Substitutions in a nanobody against a Clostridiaceae ribose-5-phosphate isomerase

The target is ribose-5-phosphate isomerase from Clostridiaceae, possibly a single domain of it.

Target sequence: MSIEEKYELIIRAICEVKGIEKDDIFTILKDNNCKYLLFLMMRKYKCNYTDRVKEKLNINNNRTINTNLKKAKEKFLINRDFRETYFEISNLVQNEIKKTGEKIS

Starting nanobody, numbered sequentially along the chain: QVQLVESGGGLVQAGGSLRLSCAASGSSFSILLTGWYRQAPGKQRELVAVIVPDIVTKYADSVEGRSTISSDNAKNTVYLQLSSLKPEDTAVYYCNAEVRDLIGSGGSEDYWGQGTQVTVSS

Modelled complex:
């Protein structure tokens, strides 16, 4: 799977689970919980931050990535609904990968 | 259903070390988060350490620097290594896991082990 394919799959899975309009990245980035899920999923599936991905996510520097991951880990420890949502999204992504029979790189 | 079994407790001298194990067993489950708790006689149960494999660990202040939580995901087992043990570490140590049933409906549930006694003599 290309980086762009991983990115699109992650966005779609978040939208599906959270009830967000398909591919509405603006709503994801406006909601802290959705944004934290995005950064955790990007890390889990090794979806690298290419210049194109950074532009789509409105990321100006790597400090933003690290700050959001730190906050996401803190949220993960304290919030059960956040943990359940994370694993639900992860299951959707994994099921989609099974359908393609491809290994995530 | 899921069962949690703690092991590795015992009597140890102050300054010593113990490794506690929490093994999860059952069918068709996923563990979201595992925690170690302890309860001394007449006291409330308190958090010792928490692990989410590959994501995050956290320690109580009282054991930070003297403990290491780790996991073996293939064995569904979480370990708590305690070192530089003090008499105030004497307690029953409990494993808690937040578990999702992969076949059933609904969200996750908390499971508790029966506990393992740690006694630190001075």
């Amino acid at each position: 799977m290309s980086i762009e394919e991983k990115y699109e799959l992650i966005i779609r899975a978040i939208c599906e689970v959270k009830g967000i309009e398909k591919d509405d990245i603006f709503t994801i980035l406006k909601d802290n919980n959705c944004k934290y899920l995005l950064f955790l999923m990007m890390r889990k599936y090794k979806c690298n931050y290419t210049d194109r991905v950074k532009e789509k996510l409105n990321i100006n520097n790597n400090r933003t990535i690290n700050t959001n991951l730190k906050k996401a880990k803190e949220k993960f420890l304290i919030n059960r609904d956040f943990r359940e949502t994370y694993f639900e999204i992860s299951n959707l992504v994994q099921n989609e990968i099974k359908k393609t029979g491809e290994k995530i790189s | 259903q899921v069962q949690l079994v703690e092991s590795g407790g015992g009597l140890v001298q102050a300054g010593g070390s113990l490794r506690l194990s929490c093994a999860a067993s059952g069918s068709s489950f996923s563990i979201l988060l595992t925690g170690w708790y302890r309860q001394a006689p007449g006291k409330q149960r308190e958090l010792v350490a928490v692990i989410v494999p590959d994501i995050v660990t956290k320690y109580a202040d009282s054991v930070e620097g003297r403990s290491t939580i780790s996991s073996d995901n293939a064995k569904n087992t979480v370990y708590l290594q305690l070192s530089s043990l003090k008499p105030e570490d004497t307690a029953v140590y409990y494993c808690n896991a937040e578990v999702r049933d992969l076949i059933g409906s609904g969200g996750s549930e908390d499971y508790w082990g029966q506990g393992t006694q740690v006694t630190v003599s001075s």

Every structure and every effect on binding here comes from a prediction model, so each is a plausible guess and not a measurement.

The first variant, L33F/I55V, is predicted to weaken binding greatly. In the starting design, L33 in CDR1 rests against the target's R83, and I55 in CDR2 lies against the target's F76 and Y86. The variant cannot be placed on the target with confidence, so there are no new contacts to interpret and neither substitution can be singled out. The starting design remains the template, the best design so far, on which each new variant is built.

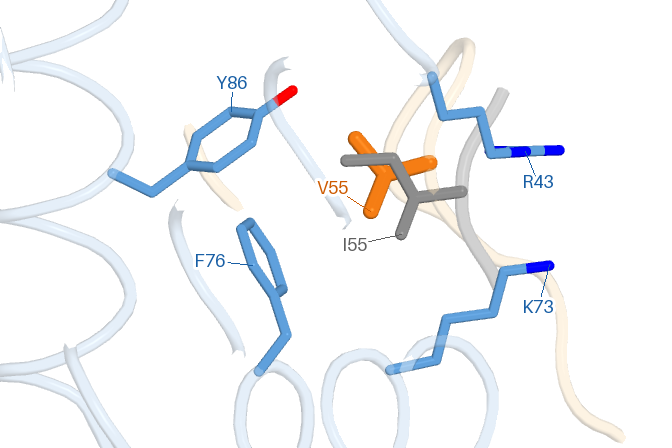
I55V near the target's R43, K73, F76 and Y86, with the old side chain in gray, the new one in orange and target residues in blue. Only one of the repeated predictions is pictured each time, with dashes for its possible hydrogen bonds; some don't hold up in repeat predictions, and the text doesn't count them.

With V52A in CDR2, computed binding goes up sharply. Both valine and alanine contact the target's F76, so the contacts alone do not explain the gain. One possibility is that the branched valine crowds the phenyl ring, while a lone methyl group lets the loop settle more comfortably against it. V52A becomes part of the template.

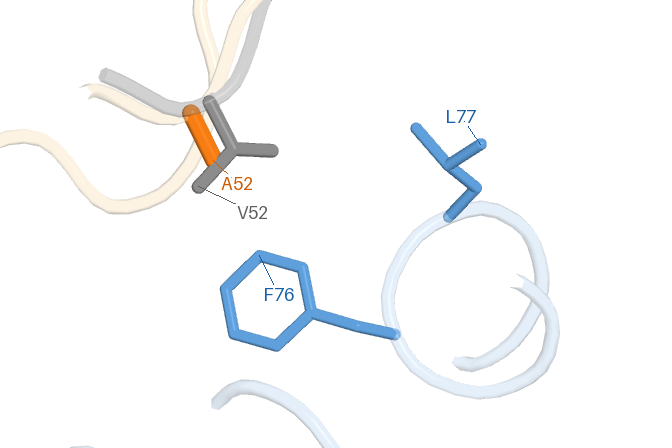
V52A beside the target's F76 and L77.

L33Y is computed to be strongly unfavorable. Tyrosine lies against the target's R83 just as leucine does. An aromatic ring often pairs well with arginine, but here it gains no new partner, and this site may suit the flexible shape of leucine better than a broad, rigid ring. The earlier variant containing L33F fits that reading. The template keeps L33.

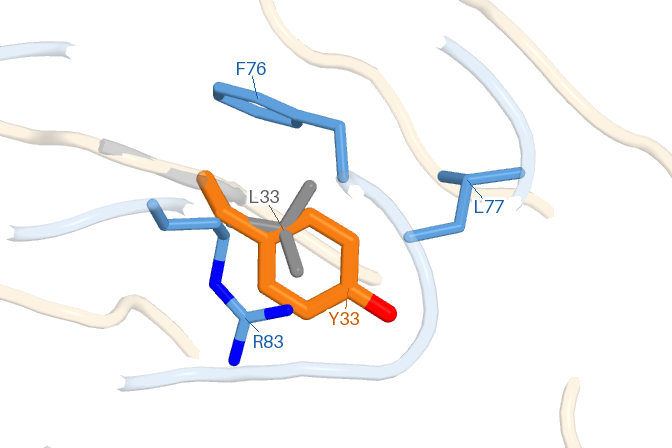
L33Y with the target's F76, L77 and R83.

I55V, now on its own, leaves computed binding essentially unchanged. Valine retains isoleucine's contacts with the target's F76 and Y86 and also meets its L40. Both side chains are branched and nonpolar, and in this template the shorter one seems able to cover the aromatic patch. With no advantage to the change, I55 stays.

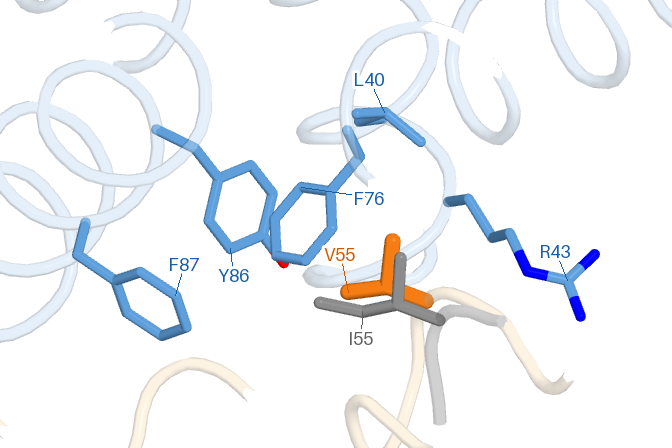
I55V among the target's L40, R43, F76, Y86 and F87.

V56R/D110Y is predicted to weaken binding. The binder's V56 lies against the target's K73 and L77, whereas arginine ends up against the target's R43, bringing positive charges together. In CDR3, tyrosine gives up the salt bridge from D110 to the target's R80, though it leans on R80 and hydrogen bonds to R83.

The pose also shifts. The binder's D54 trades a backbone hydrogen bond with the target's R43 for contacts with K44, Y86 and F87, while the binder's K58 leaves L77 and its E98 no longer lies snugly against R80. Repulsion may contribute to the loss, but the substitutions cannot be separated, and neither is kept.

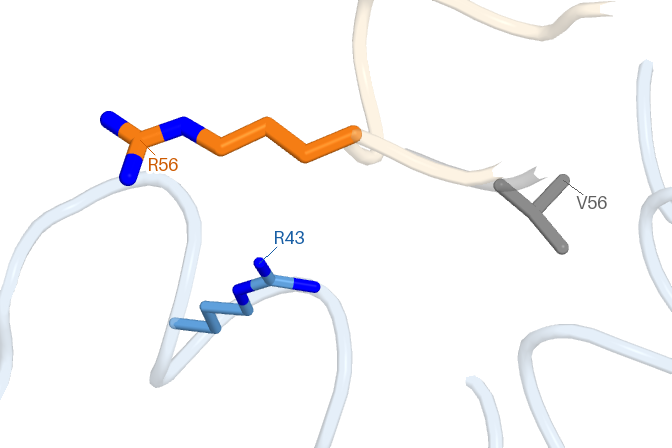
V56R near the target's R43, with the old binder laid onto the new pose.

The CDR1 pair S30I/L32Y is computed to be favorable. Position 30 has no lasting contact with the target as either residue in this comparison. Tyrosine at 32 preserves leucine's contacts with the target's R83, E84 and F87 and adds a hydrogen bond to E84, while the binder's R100 gains a salt bridge to the same glutamate. A ring bearing a hydroxyl plausibly suits this partly aromatic, partly charged surface, although the credit belongs to the pair. Both substitutions enter the template.

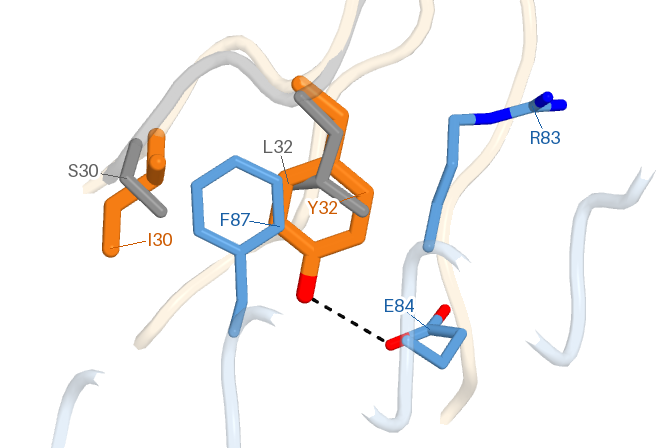
S30I and L32Y with the target's R83, E84 and F87.

V56A makes no appreciable difference to predicted binding. Alanine still reaches the target's K73 and L77, although the binder's nearby K58 loses its contact with L77. A small nonpolar side chain appears sufficient at 56, but offers no gain, and the template retains valine.

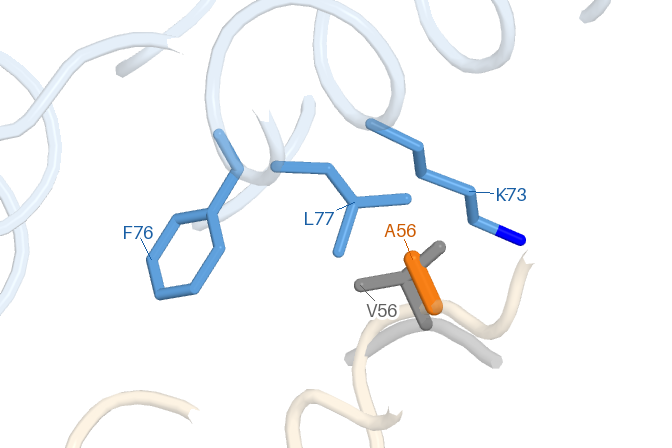
V56A alongside the target's K73, F76 and L77.

Computed binding goes down with V50W. This CDR2 valine touches the target's L77, and the much larger tryptophan finds no additional partner. The contacts show no clear cause, but the indole ring may be hard to accommodate in a place where valine already reaches the target. V50 stays.

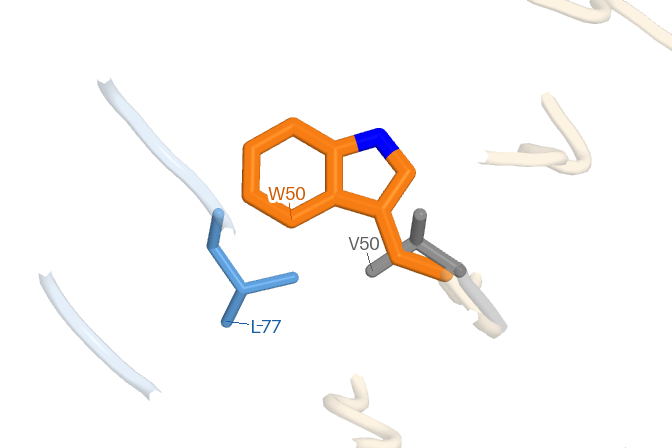
V50W next to the target's L77.

V56A/K58R is computed to be about neutral. Alanine again maintains the contacts with the target's K73 and L77. The binder's K58 rests on L77, presumably through its hydrocarbon stem, while arginine only brushes L77 and I78. Together with V56A alone, this suggests that close contact between position 58 and L77 is dispensable in this setting. The template is unchanged.

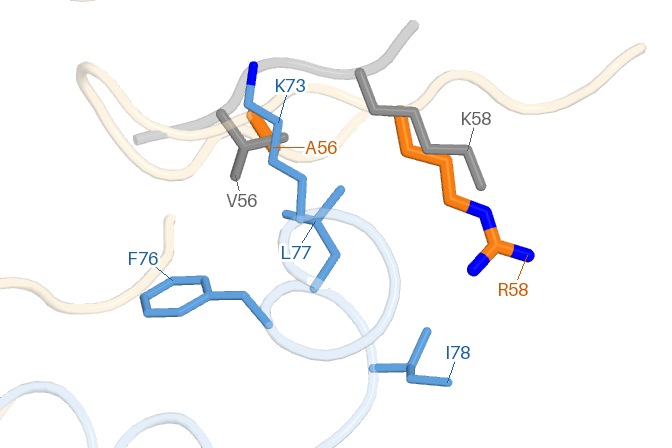
V56A and K58R with the target's K73, F76, L77 and I78.

In CDR3, R100K/S108E is predicted to weaken binding. Lysine preserves the salt bridge that R100 makes with the target's E84. The change at 108 is more drastic: serine forms hydrogen bonds, including backbone ones, with the target's R80 and E84, and glutamate loses them. It lies against R80 but brings its negative charge near E84. Lost hydrogen bonds and repulsion are a plausible explanation, though this pair alone cannot establish it. Neither substitution is carried forward.

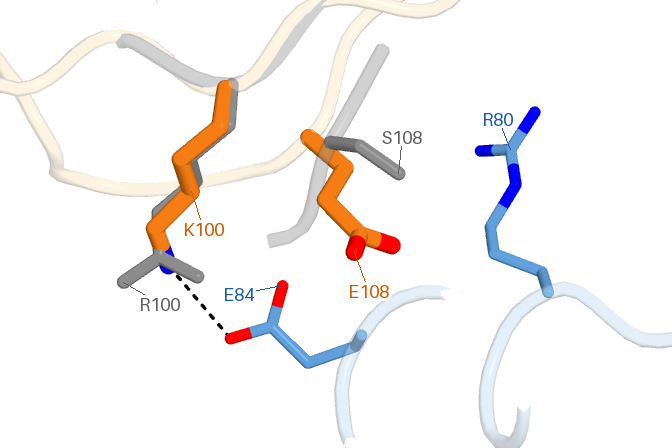
R100K and S108E facing the target's R80 and E84.

Predicted binding holds roughly steady with Y32I/S108N. Isoleucine at 32 loses tyrosine's contact and hydrogen bond with the target's E84, keeps R83 and F87, and adds F76. Asparagine at 108 retains the backbone hydrogen bonds with R80 and E84 and rests against E84, without serine's other hydrogen bonds. The binder's R100 exchanges its E84 salt bridge for contact with F87. New nonpolar contacts may offset the lost polar ones. The template keeps Y32 and S108.

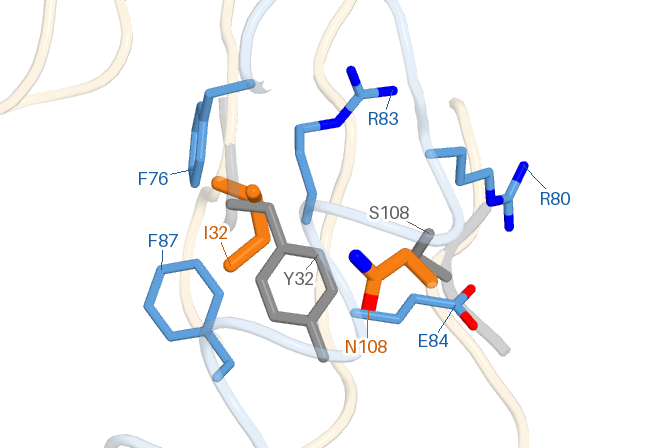
Y32I and S108N with the target's F76, R80, R83, E84 and F87.

Y32T/E98V is computed to be highly unfavorable. Of tyrosine's partners on the target, threonine retains only F87. The binder's E98, in CDR3, lies against the target's R80 and R83 and forms salt bridges with them, whereas valine merely grazes R83. The binder's S108 also loses its backbone hydrogen bond to E84 and D110 its salt bridge to R80, although R100 gains contact with F87. Leaving the arginines without their acidic partners is likely costly, but the smaller residue at 32 may matter too. The variant is set aside.

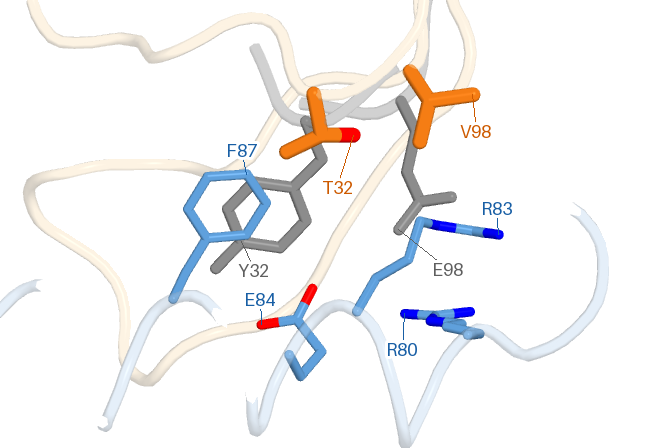
Y32T and E98V near the target's R80, R83, E84 and F87.

With L33T/V56L, computed binding falls steeply. Threonine at 33 makes only glancing contact with the target's F76 and R83, where leucine sits firmly against R83. Leucine at 56 keeps K73 and L77 and adds F76. The thinner contact at 33 is a plausible cause, though crowding at 56 cannot be excluded. Variants with either aromatic or smaller replacements for L33 have all fared much worse, which suggests a need for leucine's particular size and shape. Both positions stay as they are.

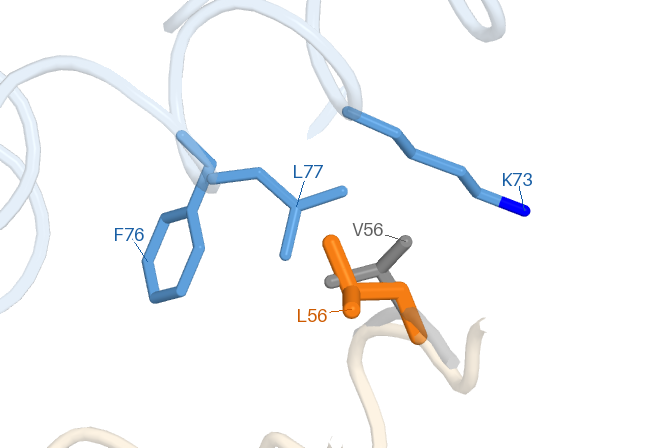
V56L against the target's K73, F76 and L77.

R100K alone has little effect on predicted binding. The arginine's salt bridge to the target's E84 gives way to a faint contact from lysine, so this bridge appears to contribute little. The result also points to S108E as the likelier source of the loss in R100K/S108E. The template retains R100.

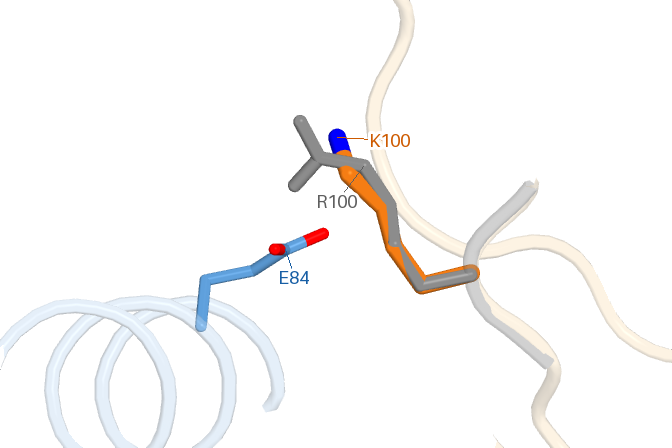
R100K near the target's E84.

Y32I/E98L is predicted to weaken binding severely. Isoleucine at 32 contacts the target's F76 and F87 but not R83 or E84. Leucine at 98 lies against R83 yet cannot replace glutamate's salt bridges to R80 and R83, and the binder's S108 again loses its backbone hydrogen bond to E84. Since Y32I is tolerated alongside S108N, the missing charge at 98 is the likelier cause, in line with the variant containing E98V. Neither substitution is adopted.

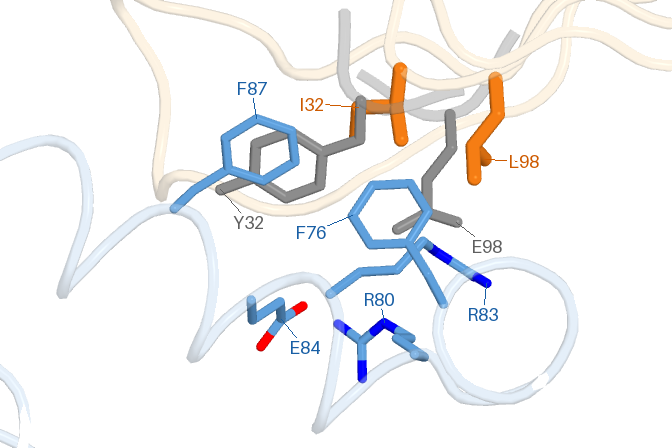
Y32I and E98L with the target's F76, R80, R83, E84 and F87.

Computed binding goes up with T34V/D110M. Neither threonine nor valine at 34, in CDR1, has a persistent contact with the target. Methionine at 110 has none either, so the salt bridge from D110 to the target's R80 disappears. The binder's E98 also lies less closely against R80, while keeping its salt bridges. These contacts do not explain the gain, which might arise from how the loops are supported within the nanobody. Both substitutions join the template.

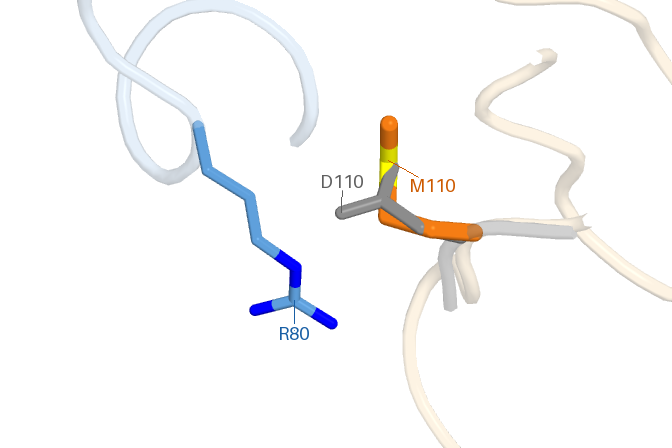
D110M near the target's R80.

V56E/R100Y is computed to be very unfavorable. Glutamate at 56 contacts the target's K73 and L77 as valine does, but forms no salt bridge with the lysine. Tyrosine at 100 loses the bridge to E84 and finds no stable partner. Elsewhere, the binder's Y32 loses its hydrogen bond to E84, L33 leaves F76 and V50 leaves L77, while I55 gains K73. An unpaired charge beside the nonpolar L77 could unsettle the interface, as could the change in CDR3. The template is left as it is.

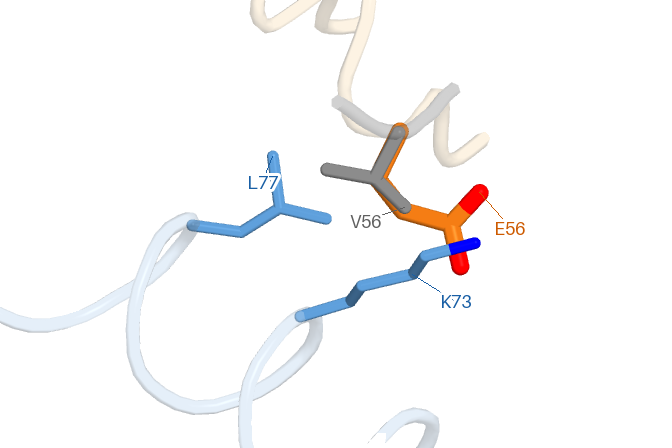
V56E beside the target's K73 and L77.

The CDR2 pair D54W/K58V lowers computed binding substantially. The binder's D54 makes a backbone hydrogen bond with the target's R43, which is lost when tryptophan takes its place and fails to engage the target. Valine at 58 scarcely reaches L77, and the binder's V50 loses L77 as well. Because a looser contact at 58 is tolerated in earlier variants, a change of loop shape caused by D54W is a reasonable suspect, though it is not isolated. D54 and K58 remain.

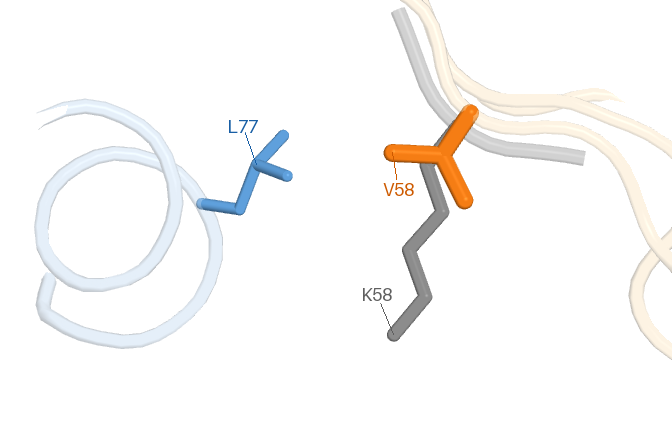
K58V near the target's L77.

I55V, made in the current template, is predicted to weaken binding. Isoleucine spans the target's F76 and Y86, while valine now contacts only F76. In the earlier template, where the same substitution is neutral, valine still reaches Y86 and also L40. The shorter side chain therefore seems adequate only when the surrounding pose brings it close enough to the rest of this patch. I55 is retained.

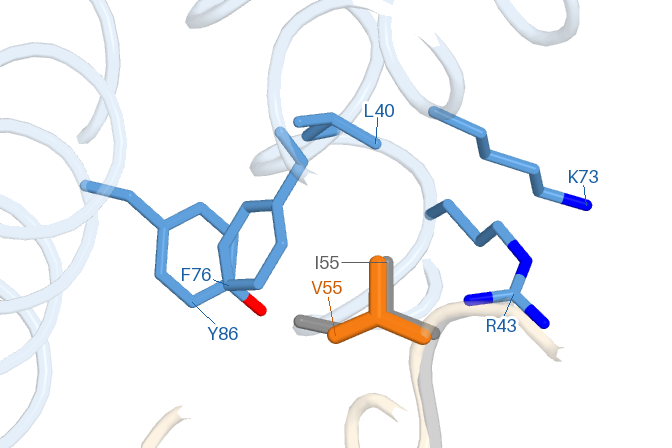
I55V with the target's L40, R43, K73, F76 and Y86.

The best design overall carries S30I/L32Y/T34V/V52A/D110M. It has a confidently modelled interface and is predicted to bind far more strongly than the starting nanobody.

Final sequence: QVQLVESGGGLVQAGGSLRLSCAASGSSFIIYLVGWYRQAPGKQRELVAVIAPDIVTKYADSVEGRSTISSDNAKNTVYLQLSSLKPEDTAVYYCNAEVRDLIGSGGSEMYWGQGTQVTVSS

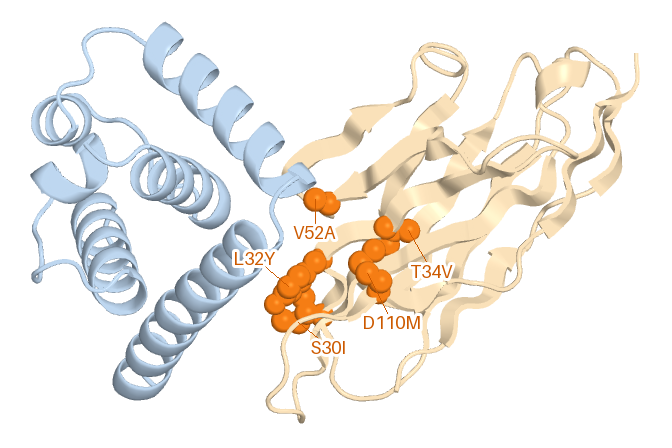
The whole final complex, with the target in pale blue, the binder in pale orange and the side chains that differ from the start as orange spheres.

This target presents a helical surface with a nonpolar patch at F76, L77, Y86 and F87 and a charged cluster at R80, R83 and E84. Over the nonpolar patch, the predictions favor closely fitted aliphatic side chains on the binder: alanine at 52 against F76, which is the one gain traced to a single substitution, isoleucine at 55 across F76 and Y86, valine at 50, and valine or alanine at 56. Leucine is favored at 33, between F76 and R83. Tyrosine at 32 suits the junction of R83, E84 and F87, and the I30 introduced with it touches F87 in the final model.

At the charged cluster, the predictions favor glutamate at binder position 98, paired with R80 and R83, and a small, neutral polar residue at 108 that preserves the backbone hydrogen bonds with R80 and E84. They also support keeping D54 beside the target's R43. Other salt bridges appear less important: lysine serves at 100, and the design improves when D110M arrives together with T34V.

The predictions disfavor aromatic rings at binder positions 33 and 50. On the less direct evidence of paired substitutions, they also argue against threonine at 33, tryptophan at 54, either charge at 56, a nonpolar residue at 98, and an acidic residue at 108 beside the target's E84.